The target was a bacterial Nudix hydrolase domain-containing protein.

Target sequence: MTASATARRIRRAARILLFDTDDRLLLFRFTPEGRSPFWATPGGECDPGEDWADAARRELLEETGIVADPGPVIAARGNDFVTFDGEPVTADERYFRIRVSAAAIDTSGHTELERRLMCEHRWFDRAELAAWPERIFPPELLDLLDRDGASGEPSA

Starting binder sequence: PINVSFLLFPKKEGGSELEITVEDEDGKKLAAGAEVDDVTVDSPVEEILKKAEEVVKEALEKGPYILL

Predicted complex (target, then binder):
């Protein structure tokens, strides 16, 4: 007898705080049908068997063309939610910090769905983020930036 | 039923800081937080969520917390 009504699937995702040399942060804009547009950090769901760092590395390359070592996890974020399809899940997000020289983003690795839904990106400074009129994910992004910036240590 | 979300990050001095937002079924929100020693950014999410619920329970009983 298998009862799964109370079990929640864990959805693991790697997310990246990607900074240029001017300390601007890269976000992508998403335009899902039936919901307000929002901006989010690069990243995505881990593949089966993939650890967080490998997912971060893969998603960064796919979304931006950048090859970089993601380093250690710098924050964890999570909650329970229900997907658009009605599936109850637990979000399990691990954040990485990556700093790059200000290079052009190569979006040629985007999937067809990404090209349709995530066709816009922007490098934000801190003041722009704090005043931005559209939703930004994670909601705690400013807190993450304040804690991360307060450390003052370069990626190594 | 209540919805709990968390943000957990390491502290420079050691340990972790855990920030939590709770929303009840009426849409009322509160925020609470604590420094914690027994979960880290490498802990399973189920353990971090369990700790978050404990922190919220203590905050509701003894404070402090912030109504949003």

All structures and binding effects described here were predicted by computation, and none was measured.

When F to T at position 6 and S to T at position 43 were put into the binder, predicted affinity held about level. In the binder's first strand, T6 lost the ring's packing against target A76, R77 and G78, but kept the backbone pairing with G78 and added another hydrogen bond to it. Loop residue T43 lost a backbone hydrogen bond to target R94. New packing by binder L7, F9 and V41 may have compensated. The starting design remained the reference, the best design so far and the basis for the next variant.

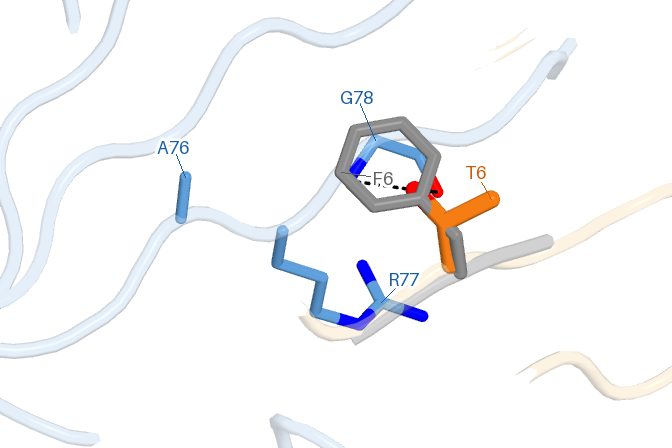
F to T at position 6, with the old side chain gray, the new one orange, and target A76, R77 and G78 blue. Only one of the repeated predictions is pictured each time, with dashes for its possible hydrogen bonds; the text goes by what most predictions agree on, which may be fewer bonds.

For the binder carrying L to E at position 7, predicted association was strongly disfavored relative to the reference. L7 had rested against target L144, whereas E7 lay close to target E140 and D143. Trading a nonpolar contact for repulsion between carboxylates probably accounted for the loss.

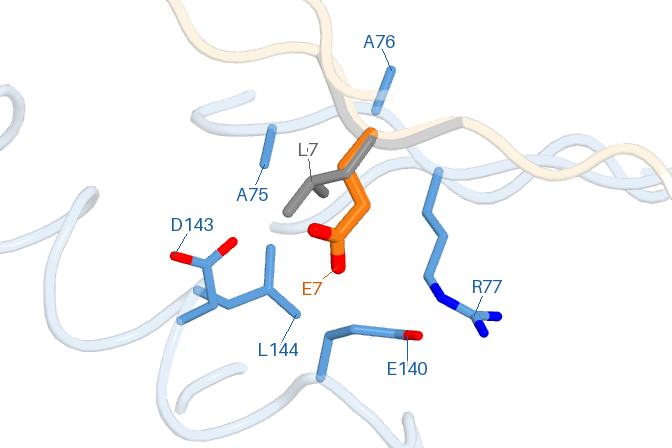
L to E at position 7, with target E140, D143 and L144.

F to Q at position 6 left the modelled hold on the target much looser. Q6 kept its backbone bond and packing with target G78 but no longer covered A76 and R77. Threonine had also lost that coverage, so its extra hydrogen bond or its preference for strands may have supplied what glutamine lacked.

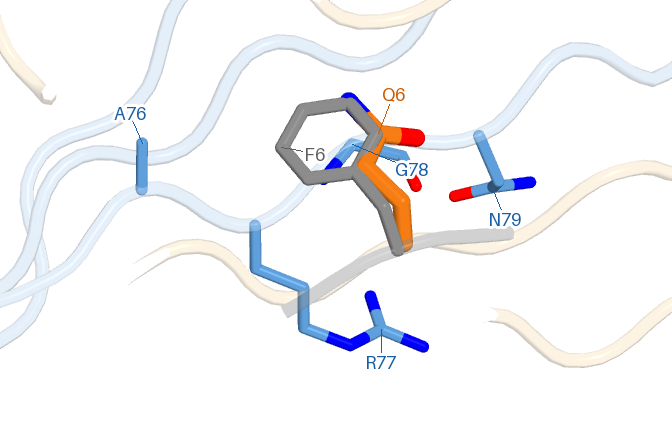
F to Q at position 6, with target A76 through N79.

F to Y at position 6 with L to A at position 49 registered as a possibly neutral change in predicted affinity, and the reference stood. Y6 lost contact with target A76 but still lay over R77 and G78, with its backbone bond intact. In the binder's helix, L49 had only grazed target D80 and T90, so shortening it presumably sacrificed little.

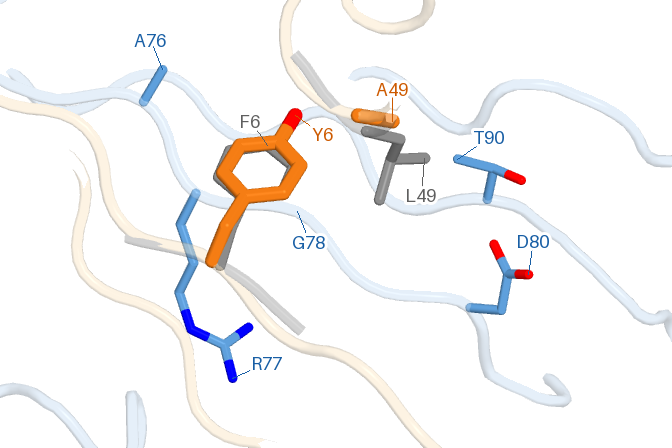
F to Y at position 6 and L to A at position 49, with target A76 through G78, D80 and T90.

By prediction, F to T at position 9 made binding stronger, and this variant became the reference. In the first strand, F9 had contacted target A75 and R147, and the smaller T9 retained R147. Binder E17 now also leaned on that arginine, while binder V41 reached target A76. Removing the ring may have let these neighbors settle closer.

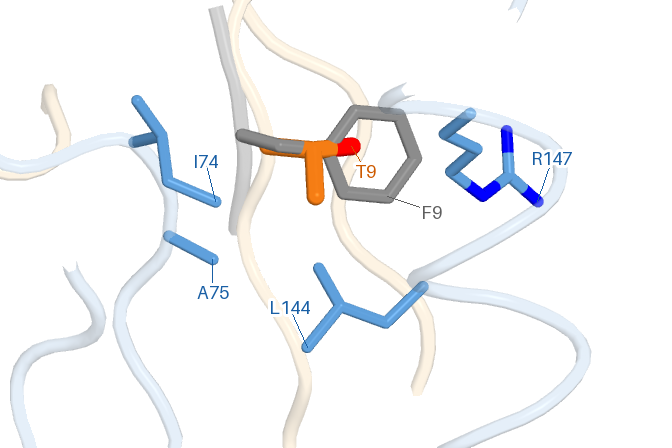
F to T at position 9, with target A75 and R147.

With V to Y at position 41 in the binder, predicted affinity fell sharply. This loop valine had nestled against target V73, A75 and A76, of which tyrosine retained only V73. Its own backbone hydrogen bond to target R94 survived, but that of binder S43 disappeared, suggesting that the bulky ring displaced the loop.

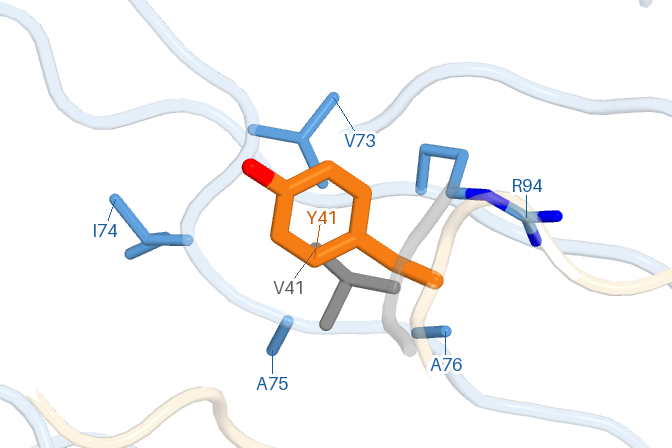
V to Y at position 41, with target V73, A75, A76 and R94.

For the variant with L to R at position 8, computed association was heavily disfavored. L8 had paired its backbone with that of target A76. The variant could not be placed reliably on the target, so its contacts offered no explanation, although a long, charged side chain may have unsettled the pairing strand.

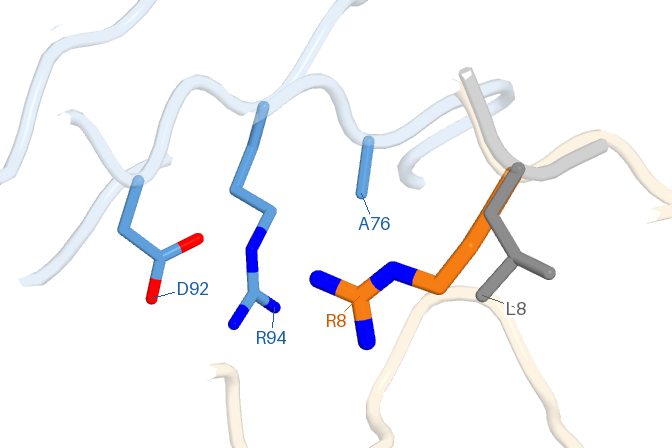
L to R at position 8, with target A76, D92 and R94.

V to G at position 45 loosened the binder's predicted grip. From the helix, V45 had fitted against target I10, T90 and D92, while glycine merely brushed D92 and R94. A new contact between binder S5 and target N79 apparently could not repay the lost packing, and glycine may also have destabilized the helix.

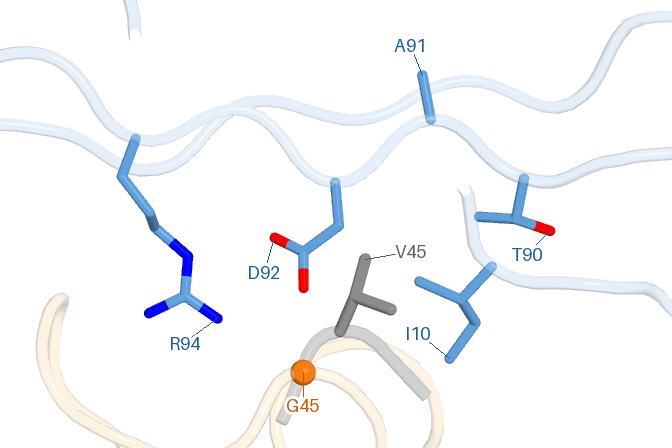
V to G at position 45, with target I10, T90, D92 and R94.

E to R at position 19 with L to M at position 49 signalled a possible gain in predicted affinity, and both entered the reference. In the second strand, E19 had formed a salt bridge with target R147 while lying near the like-charged D143. R19 bridged to D143 instead. M49 settled against target N79, where leucine had only skimmed D80 and T90. Either substitution could have supplied the gain.

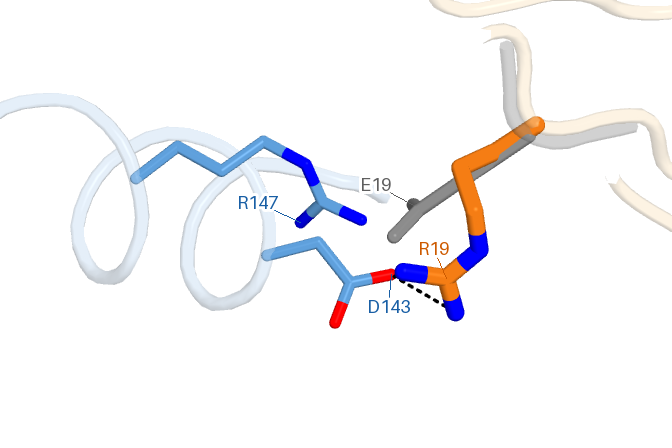
E to R at position 19, with target D143 and R147.

As modelled, F to W at position 6 made binding little different, and the reference was kept. W6 reproduced phenylalanine's coverage of target A76, R77 and G78 and its backbone bond. Elsewhere, binder M49 shifted from target N79 to T90, and binder T9 and V45 lost some packing. The site appeared to accept a larger ring without rewarding it.

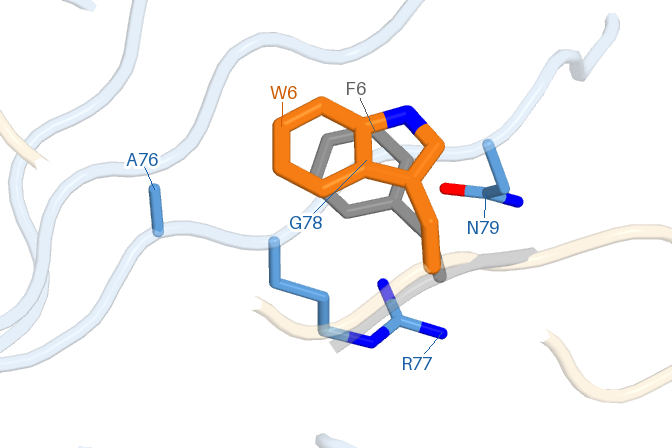
F to W at position 6, with target A76 through N79.

When L to W at position 7 and V to K at position 45 were introduced, predicted affinity fell. L7 had contacted target E140 and L144. W7 spread across target A75, R77, Y95, P138 and L144, with hydrogen bonds to E140 and the P139 backbone. K45 exchanged packing on target I10 and T90 for a salt bridge with D80 and a hydrogen bond to T90. These richer contacts did not explain the decline, and neither substitution could be singled out.

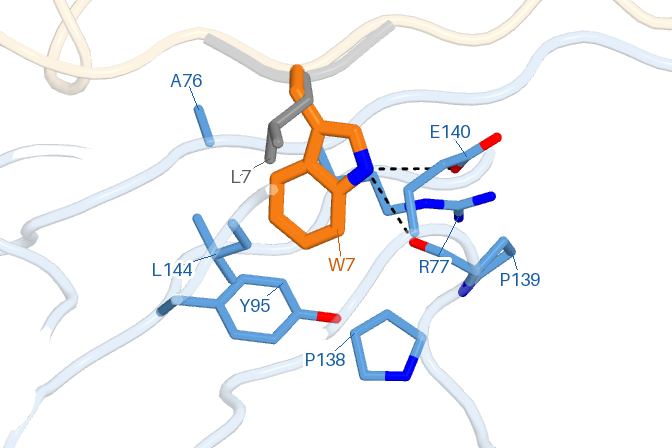
L to W at position 7, with target R77, Y95, P138, P139, E140 and L144.

For the binder carrying E to K at position 53 and P to E at position 64, predicted association was favored, making it the new reference. On the helix, E53 had faced the like charge of target D80, and K53 turned that encounter into a salt bridge. Binder S5 gained a hydrogen bond to target N79, while binder T9 lost an A75 contact and an R147 hydrogen bond seen in the preceding reference. Loop position 64 made no lasting contact either way, so the charge reversal was the likelier cause, though it was never tested alone.

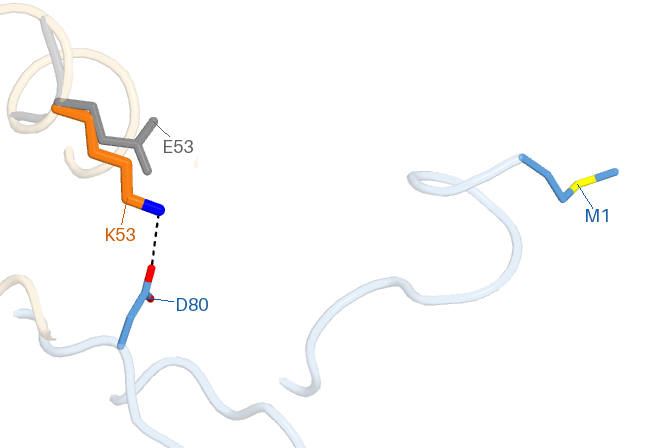
E to K at position 53, with target M1 and D80.

T to V at position 9 with P to Y at position 44 left the computed hold about as it was, and neither was kept. V9 rested on target R147 as the similarly shaped threonine had, suggesting that the hydroxyl was dispensable. In the loop, Y44 scarcely reached target R94, like the proline before it.

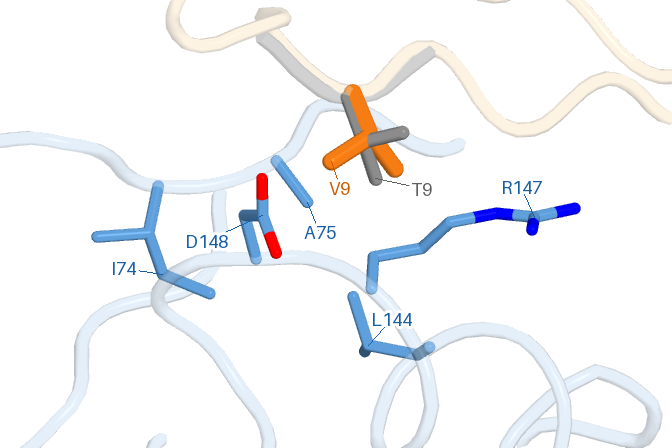
T to V at position 9, with target A75, L144 and R147.

R to Y at position 19 with V to I at position 45 pointed to little or no change in predicted affinity, so the reference stood. Y19 lay against target E140, giving up the D143 salt bridge and R147 packing but also escaping the like charge of R147. Those effects may have cancelled. I45 preserved valine's contacts with target I10, T90 and D92.

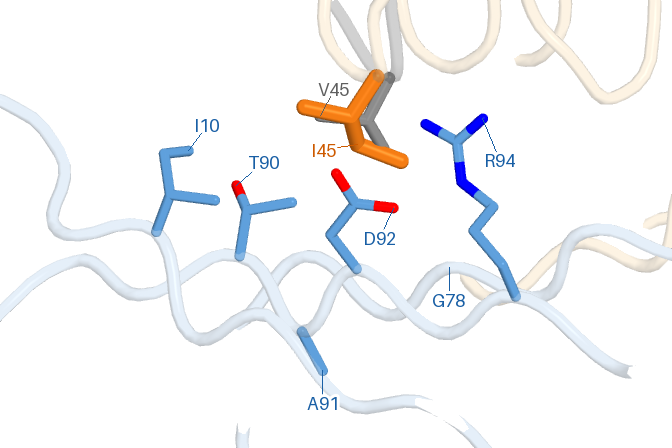
V to I at position 45, with target I10, T90 and D92.

In the prediction, K to G at position 12 with D to L at position 42 made no appreciable difference to binding, and neither was adopted. G12 lost lysine's glancing contact with target A150, S151 and G152. L42 pressed against target V73, which aspartate had only grazed, and binder R19 lost its packing on target R147. Both loop positions seemed peripheral.

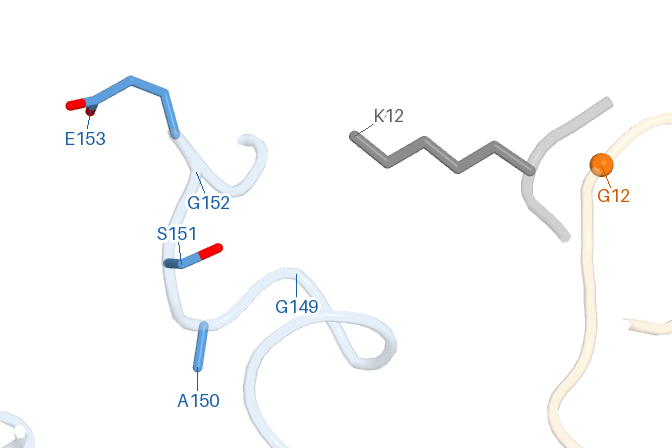
K to G at position 12, with target A150, S151 and G152.

When E to L at position 17 and D to E at position 42 went into the binder, expected affinity held roughly steady, leaving the reference unchanged. In the second strand, L17 lay against target R147 as glutamate had, suggesting that this contact did not require a charge. E42, like D42, stayed at the fringe of target V73 and R94.

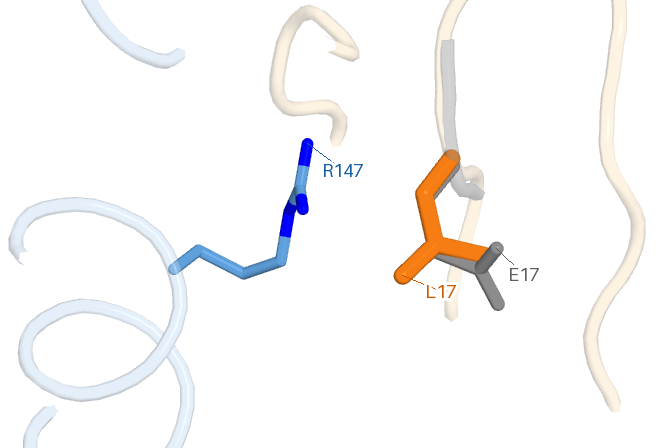
E to L at position 17, with target R147.

For the variant bearing S to P at position 5 and K to F at position 11, predicted association was disfavored. P5 replaced serine's hydrogen bond to target N79 with packing, while position 11 had no stable contact before or after. Target D80 gained contacts with binder N3 but lost both its backbone pairing with binder V4 and its salt bridge with binder K53. Proline, with its constrained backbone and missing amide hydrogen, plausibly distorted the strand, although its effect was not isolated.

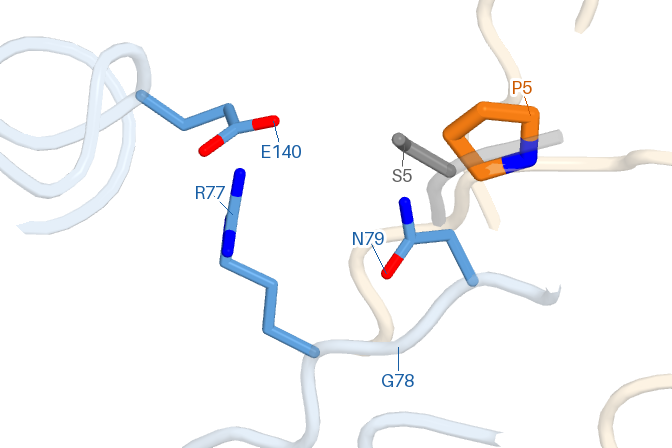
S to P at position 5, with target R77, G78 and N79.

The best design overall carried F to T at position 9, E to R at position 19, L to M at position 49, E to K at position 53 and P to E at position 64. It was predicted to bind far better than the start, and its interface was modelled with confidence.

Final binder sequence: PINVSFLLTPKKEGGSELRITVEDEDGKKLAAGAEVDDVTVDSPVEEIMKKAKEVVKEALEKGEYILL

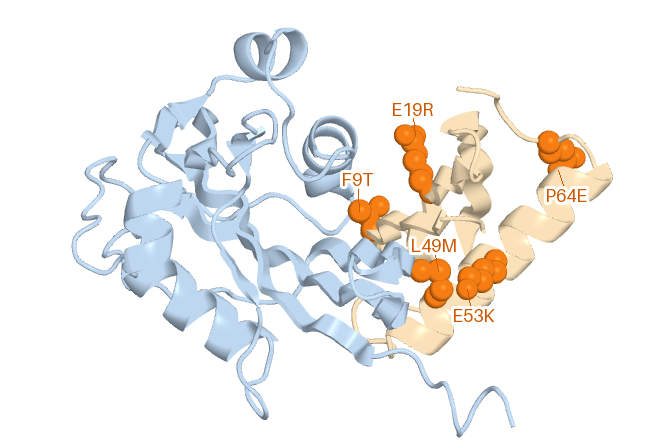
The final complex, with the target pale blue, the binder pale orange and the side chains that differ from the start as orange spheres.

The predictions favored a binder strand whose backbone paired with target D80, G78 and A76 through positions 4, 6 and 8. Along it, they favored serine at 5, leucine at 7 against target L144, leucine at 8, and a small, branched side chain at 9 against target R147. Position 6 accepted aromatic rings and, in one paired variant, threonine.

Beside this strand, the preferred binder had compact nonpolar side chains, with valine at 41 against target V73, A75 and A76, and valine or isoleucine at 45 against target I10, T90 and D92. Methionine at 49 and positive charges at 19 and 53, facing target D143 and D80, accompanied gains, although the charge at 19 appeared replaceable. The predictions argued against glutamine at 6, an acid at 7, arginine at 8, a bulky ring at 41 and glycine at 45. With less certainty, they also disfavored proline within the pairing strand and the combination of tryptophan at 7 with lysine at 45.